The target was a Marinilabiliaceae protein annotated as "polyketide cyclase / dehydrase and lipid transport", possibly a single domain of it.

Target sequence: MTRFESEIKDVNQPASAIYQVLSNFDNFDHLLPEDKISNWQSFGDSCRFEVVGLGQFGLKIVNKDADKMVKYTADGSVPFNFFLWVQLKEIDSSTTKIKVTLDADLNPMLKMVASGPLKKFVGLLAEAIASHTY

Starting nanobody binder, numbered sequentially along the chain: EVQLVESGGGQVETGGSLRLSCQASGSISSFLIRAWFRQRPGKEREFVATIFGGDVLTTYGSSVKGRFTISRDNAKSTVYLQMNSLKPEDTAVYYCYALGFEGSSWGQGTQVTVSS

Folding the sequences together gives this model.
Amino acid sequence: MTRFESEIKDVNQPASAIYQVLSNFDNFDHLLPEDKISNWQSFGDSCRFEVVGLGQFGLKIVNKDADKMVKYTADGSVPFNFFLWVQLKEIDSSTTKIKVTLDADLNPMLKMVASGPLKKFVGLLAEAIASHTY
Amino acid sequence: EVQLVESGGGQVETGGSLRLSCQASGSISSFLIRAWFRQRPGKEREFVATIFGGDVLTTYGSSVKGRFTISRDNAKSTVYLQMNSLKPEDTAVYYCYALGFEGSSWGQGTQVTVSS
Repeated sequence: MTRFESEIKDVNQPASAIYQVLSNFDNFDHLLPEDKISNWQSFGDSCRFEVVGLGQFGLKIVNKDADKMVKYTADGSVPFNFFLWVQLKEIDSSTTKIKVTLDADLNPMLKMVASGPLKKFVGLLAEAIASHTY
Repeated sequence: EVQLVESGGGQVETGGSLRLSCQASGSISSFLIRAWFRQRPGKEREFVATIFGGDVLTTYGSSVKGRFTISRDNAKSTVYLQMNSLKPEDTAVYYCYALGFEGSSWGQGTQVTVSS
């Protein structure tokens, strides 16, 4: 597995508020860009959606640690296996630090063409979580 | 089966610009990753640019960053490489690459020659 990590971000929310969004796809209110995502379907611990220009994708939750971590993987076909997780560390009653990590099973060609974009994706997801309206 | 066809190569003077195109044809309509590589004379094929997912996740090789721009038009199944401020060192055969859920493909290449 090749590992990508975001910068640590400060979120002006208690860990429980962040965890409730991340741990249930029913609560994924506008975390994803509406102009790039369509046909959103949530089944609680899994979801399906379409990415404009790419086709259908799915995610499922594979691990929950209340107020500390949520881990995801693909639900359906993928060109490479991956795990994506968000770690939360509450600093005080109004501030939580987060870090997004992606482990991807990349062969040498995929490392060359996907590593840059995947590192950017991890950073953008961390920014989206930090700027989300809870 | 998917075929990738590059176009837009040719000869240009130092400081000039070219726009390469890579059109996908055949039975596949979308790709997760589209990329450009090049092979300079006497060198191994090297990474130039990639676009992942939709149209926002792009990355460039250090020697071309700031001068080249990758973009895509999914309706035309086409990826572009806008090459500005060209240098003689950019002389190479440029190859497009695509990865989808059913596998990957390479184009046949297009020659770019930058004269001093």

All structures and binding effects described here were predicted by computation, and none was measured.

The swap S30A, in CDR1, likely left complex formation unaffected. The binder's Ser30 had packed against target Leu54 and hydrogen-bonded to its backbone, whereas alanine, lacking the hydroxyl, only grazed it. That bond appeared dispensable, and the starting design remained the running best.

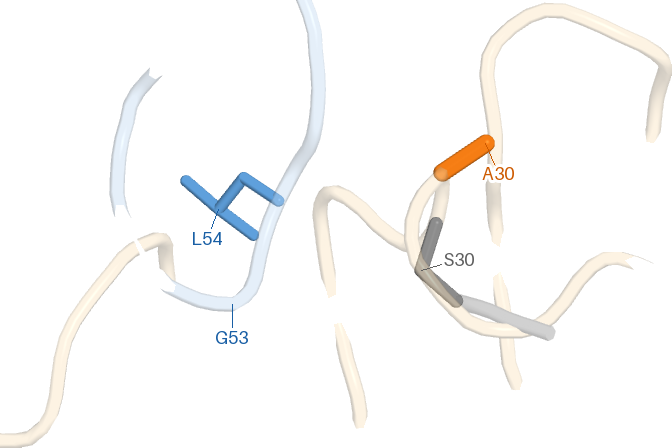
S30A near target Gly53 and Leu54, with the old side chain in gray, the new one in orange and target residues in blue. Throughout, dashed lines are the polar contacts of just the one model drawn; the text counts only contacts that most of the models share.

Introduced into CDR3, L99V gave an improved predicted affinity. Both side chains packed against Leu110 in a target helix, while the binder lost the Ser30 hydrogen bond and a contact between its Ile33 and target Ala114. These contacts did not explain the gain. The mutant became the running best.

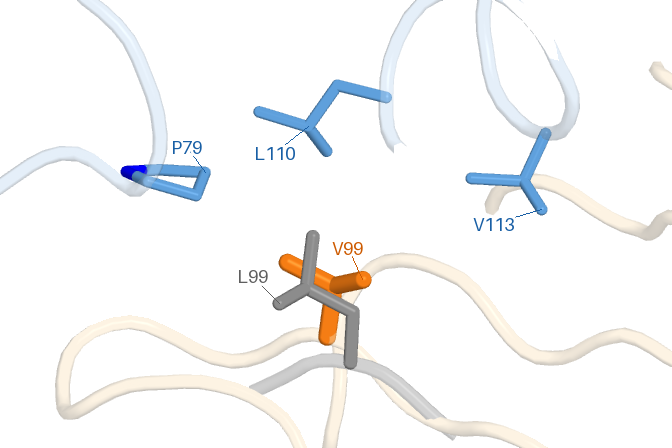
L99V with target Pro79, Leu110 and Val113.

For I33E, in CDR1, the predicted binding outlook was strongly negative. The binder's Ile33 had rested on target Val113, but with glutamate no reliable complex could be modelled. Burying a carboxylate against a nonpolar side chain strips away its water without supplying a partner, which probably accounted for the loss. Ile33 stayed.

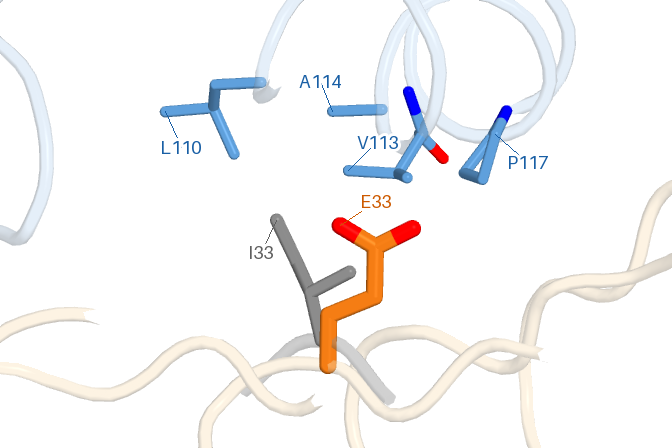
I33E with target Leu110, Val113, Ala114 and Pro117.

With F31I in CDR1 and T50F in CDR2, the binder was predicted to fall far short of the running best. Its Phe31 had only brushed target Leu54, but Thr50 had hydrogen-bonded to the backbone of target Val113 and packed against Val113 and Pro117. The mutant had no dependable placement on the target. Phenylalanine is bulkier and cannot make that bond, although the two effects could not be separated. Neither swap was kept.

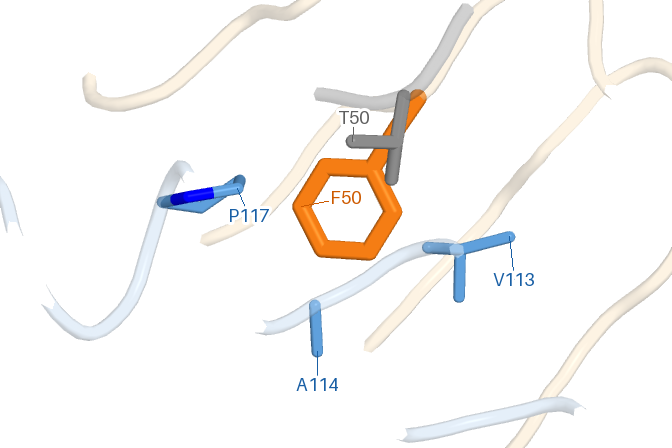
T50F with target Val113, Ala114 and Pro117.

Following F31Y and the CDR3 swap Y97R, predicted binding was greatly reduced. Binder position 31 still only skimmed target Leu54. Tyr97 had covered target Met109 and Val113, but arginine reached only Met109, and the binder's Ala35 and Trp106 also lost their contacts with this patch. A charge may have suited the nonpolar surface poorly, and new contacts with target Val52 and Leu54 did not compensate. The pair was discarded.

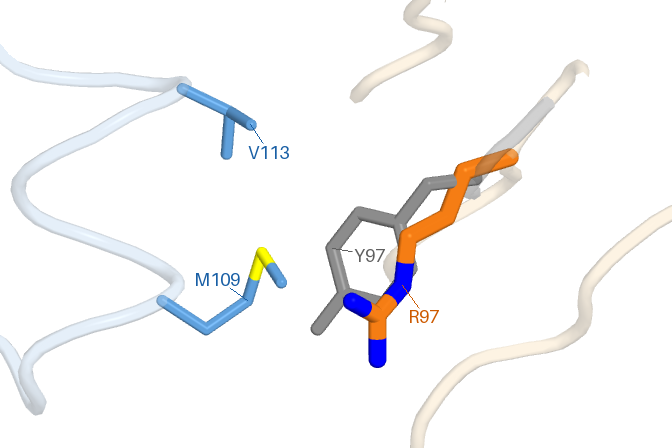
Y97R with target Met109 and Val113.

A35E, in CDR1, likely disfavored complex formation severely. The binder's small Ala35 had sat against target Val113, and the mutant yielded no convincing bound structure. Glutamate presumably brought both excess bulk and an unpaired charge to a snug nonpolar site, so alanine was retained.

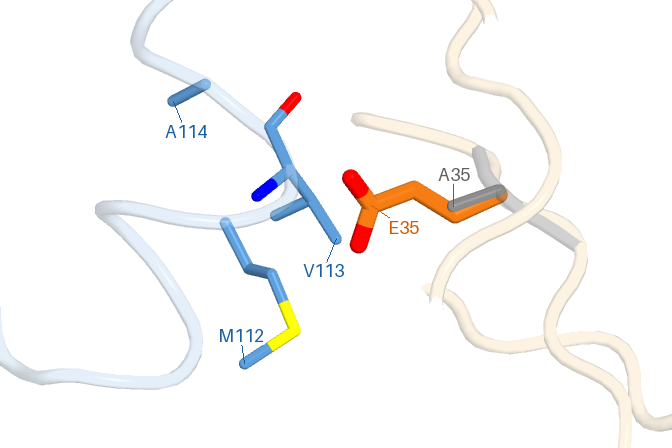
A35E, laid onto the earlier design's pose, with target Met112, Val113 and Ala114.

Introduced together into CDR2, G53A and G54I raised the predicted affinity. The binder's Gly53 had lightly touched target Leu54, and alanine added a faint contact with Val51. Its Gly54 had lacked a steady partner, whereas isoleucine packed against target Lys36. The Ser30 hydrogen bond also returned, and binder Asn74 gained one to the backbone of target Val52. Added packing or a stiffer loop may have helped, and both swaps entered the running best.

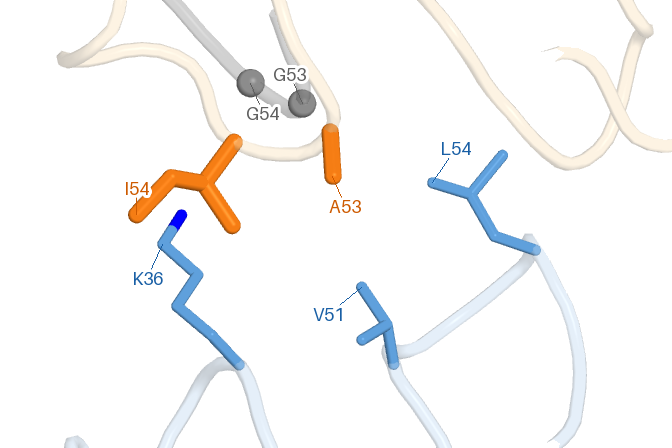
G53A and G54I with target Lys36, Val51 and Leu54.

For L32D in CDR1 with F52Y in CDR2, the computed outlook was very unfavorable. The binder's Leu32 had packed against target Phe57 and Pro79, and its Phe52 against Phe80, Ala114, Pro117 and Leu118. No trustworthy complex emerged for the mutant. Each swap put a polar group on a hydrophobic surface, so either could have been responsible, and both were dropped.

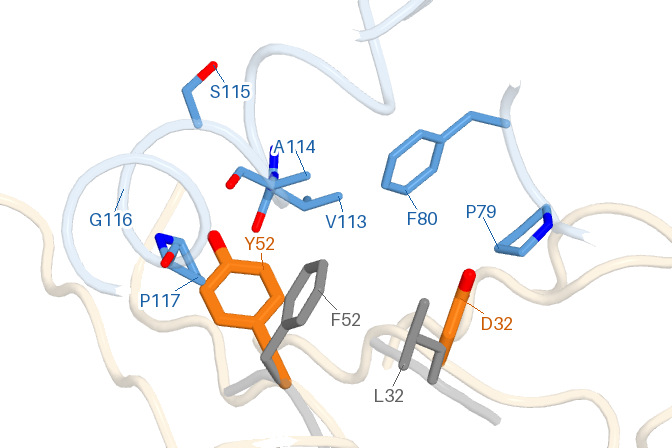
L32D and F52Y, laid onto the earlier design's pose, with target Pro79, Phe80 and Val113 through Pro117.

Carrying T59E in CDR2, the binder was predicted to perform like the running best. Its Thr59 had lain against target Gly116 and Pro117, and glutamate kept only the Gly116 contact. This position may have been exposed enough for a charge to stay hydrated. The swap was not carried forward.

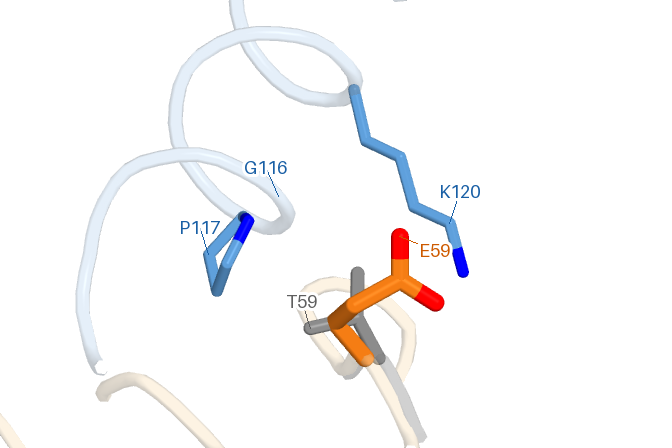
T59E with target Gly116, Pro117 and Lys120.

Following D55L in CDR2 and F101R in CDR3, predicted binding was enhanced. The binder's Asp55 had formed a salt bridge with target Lys36, which leucine traded for packing against Pro33, Lys36 and Phe121. Its Phe101 had packed against target Phe57, Ser77, Val78 and Pro79, while arginine kept Phe57 and hydrogen-bonded to the backbones of Gln56 and Ser77. Exposed salt bridges often contribute little, and arginine is well suited to backbone carbonyls, so either swap could have helped. This mutant became the running best.

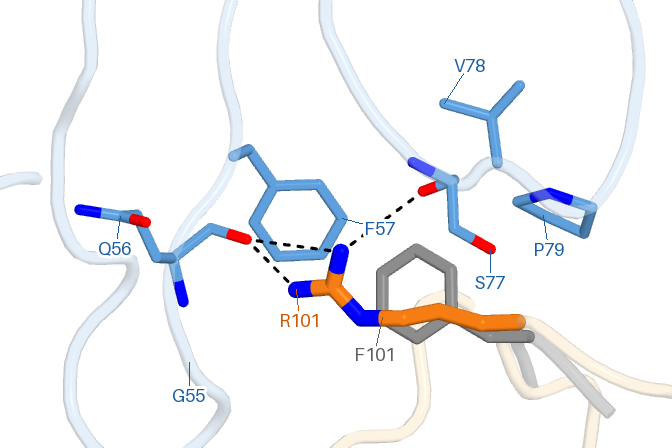
F101R with target Gly55, Gln56, Phe57, Ser77, Val78 and Pro79.

I54M in CDR2, combined with G100T in CDR3, likely hindered complex formation greatly. The binder's Ile54, which by then packed against target Phe121, gave way to a methionine lying on Val51 and Phe57. Threonine, like glycine before it, scarcely reached target Pro79. Binder Leu55 and Val56 lost contact with target Lys36, and Leu32 with Phe80. CDR2 may have shifted unfavorably, but neither swap could be singled out, and neither was kept.

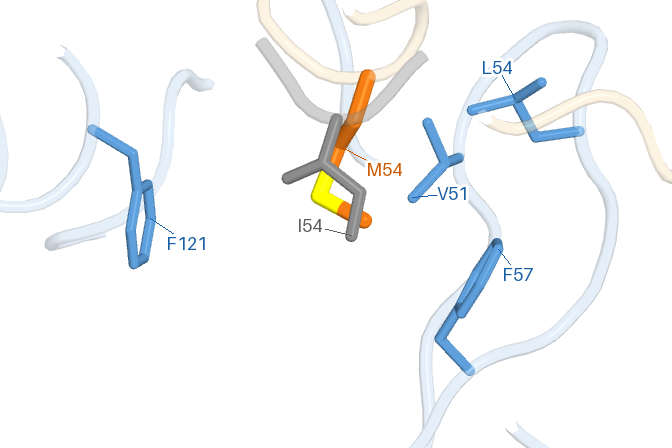
I54M with target Val51, Leu54, Phe57 and Phe121.

Introduced into CDR2, T50F and L55V gave a badly compromised predicted affinity, with no credible docked arrangement. The binder gave up the Thr50 hydroxyl that bonded to target Val113, and valine shortened the side chain that had spanned target Pro33, Lys36 and Phe121. A second loss involving T50F cast suspicion on that swap without clearing L55V. The running best was unchanged.

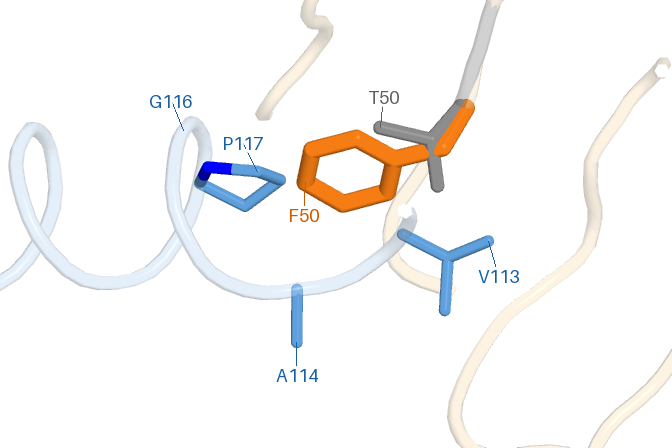
T50F, laid onto the earlier design's pose, with target Val113, Ala114, Gly116 and Pro117.

For F52M in CDR2 with G100S in CDR3, the predicted binding outlook was positive. Methionine packed against target Pro117 and Leu118 just as phenylalanine had, and serine remained marginal to Pro79. Elsewhere, binder Leu57 gained target Leu124 and Arg101 gained target Leu54, while Val99 lost Pro79. Flexible methionine may have fitted the helix more comfortably, though the contacts gave no clear explanation. Both swaps joined the running best.

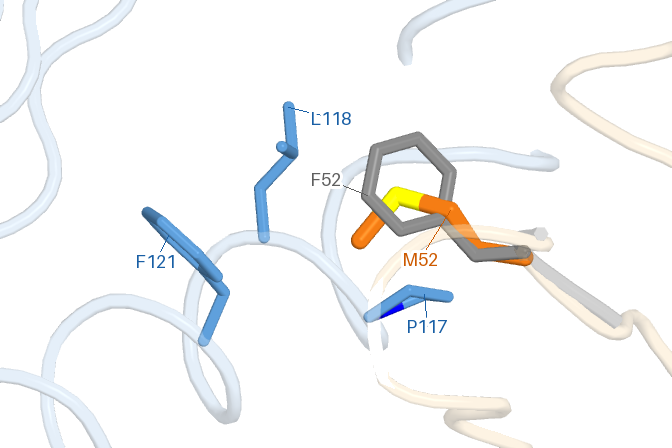
F52M with target Pro117, Leu118 and Phe121.

With F31L and T50Y, the binder was predicted to underperform the running best by a wide margin, and its position on the target became uncertain. Its Phe31 had made a backbone-to-backbone hydrogen bond with target Gly53, which leucine could in principle also make. Tyrosine, however, carries its hydroxyl too far out to readily mimic the bond from Thr50 to target Val113. The pair was set aside.

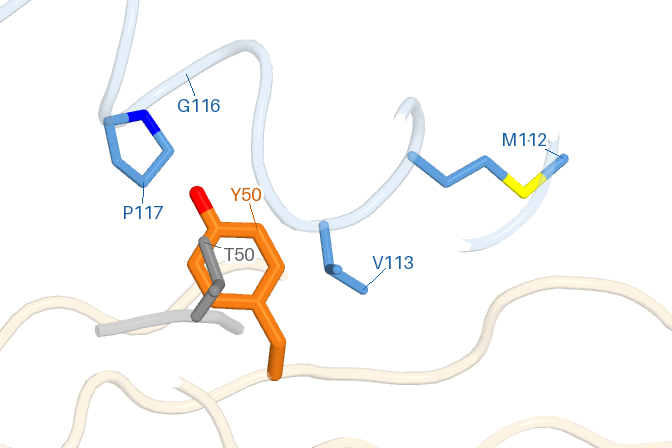
T50Y with target Met112, Val113, Gly116 and Pro117.

Following T50Y and V99Y, predicted binding dropped steeply, and no well-defined complex was obtained. Large rings replaced two compact binder residues, Thr50 against target Val113 and Pro117, and Val99 against Leu110. Crowding at either site was plausible, and neither swap was adopted.

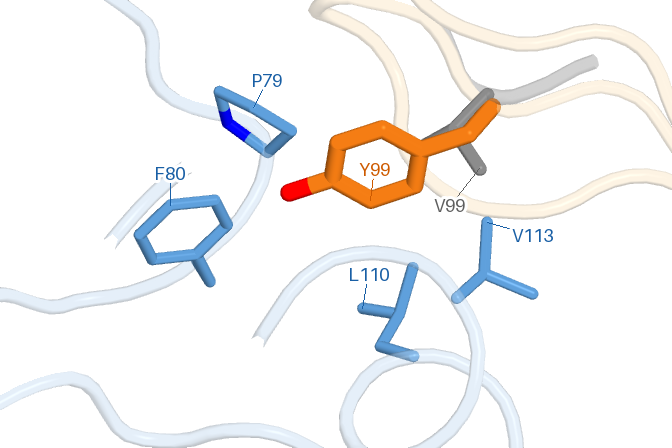
V99Y with target Pro79, Phe80, Leu110 and Val113.

T50G with Y97L likely weakened complex formation substantially. Glycine lost both the hydrogen bond and the packing of binder Thr50, while leucine kept target Met109 but lost the Val113 contact of Tyr97. The binder's Phe31 also lost its backbone bond to target Gly53. Since glycine cannot crowd the site, bulk alone could not explain every loss involving position 50. Both swaps were rejected.

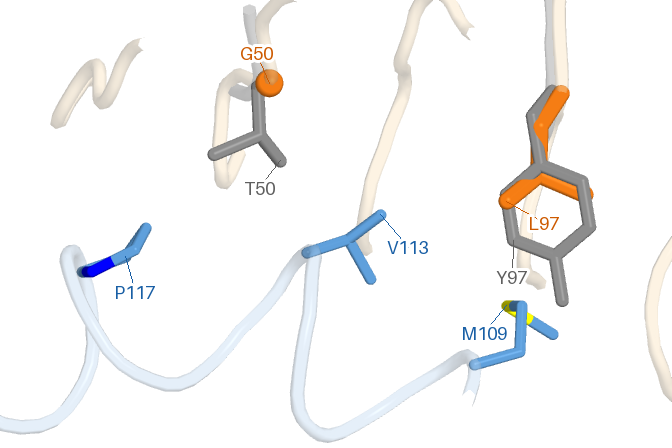
T50G and Y97L with target Met109, Val113 and Pro117.

The best design overall combined F52M, G53A, G54I, D55L, L99V, G100S and F101R. Its interface was modelled with confidence, and it was predicted to bind far better than the starting design.

Final sequence: EVQLVESGGGQVETGGSLRLSCQASGSISSFLIRAWFRQRPGKEREFVATIMAILVLTTYGSSVKGRFTISRDNAKSTVYLQMNSLKPEDTAVYYCYAVSREGSSWGQGTQVTVSS

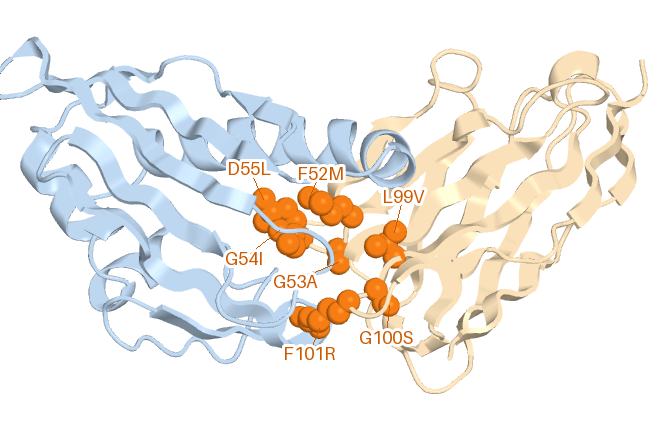
The final complex, with the target in pale blue, the binder in pale orange and the side chains that differ from the start as orange spheres.

The predictions favored a close, largely nonpolar fit along the target's helical stretch from Met109 to Leu124. Around target Val113, they favored hydrophobic Ile33 and small Ala35 in the binder, together with Thr50 for its compact shape and backbone hydrogen bond, and Tyr97 to bridge to target Met109. The evidence for Thr50 and Tyr97 was consistent, but came only from paired swaps. Binder Val99 suited target Leu110, and framework residues Phe37, Phe47 and Trp106 completed this patch.

Further along, the favored binder offered nonpolar Met52, Ile54, Leu55 and Leu57 to the surface formed by target Pro117, Leu118, Phe121 and Leu124. Its Leu32 covered target Pro79 and Phe80, and Arg101 supplied hydrogen bonds to the backbones of target Leu54, Gln56 and Ser77. Binder positions 30 and 59 tolerated the swaps tried. The predictions argued most clearly against acidic residues at binder positions 33 and 35, and more tentatively against replacing Thr50 or Tyr97 or making positions 32 and 52 more polar.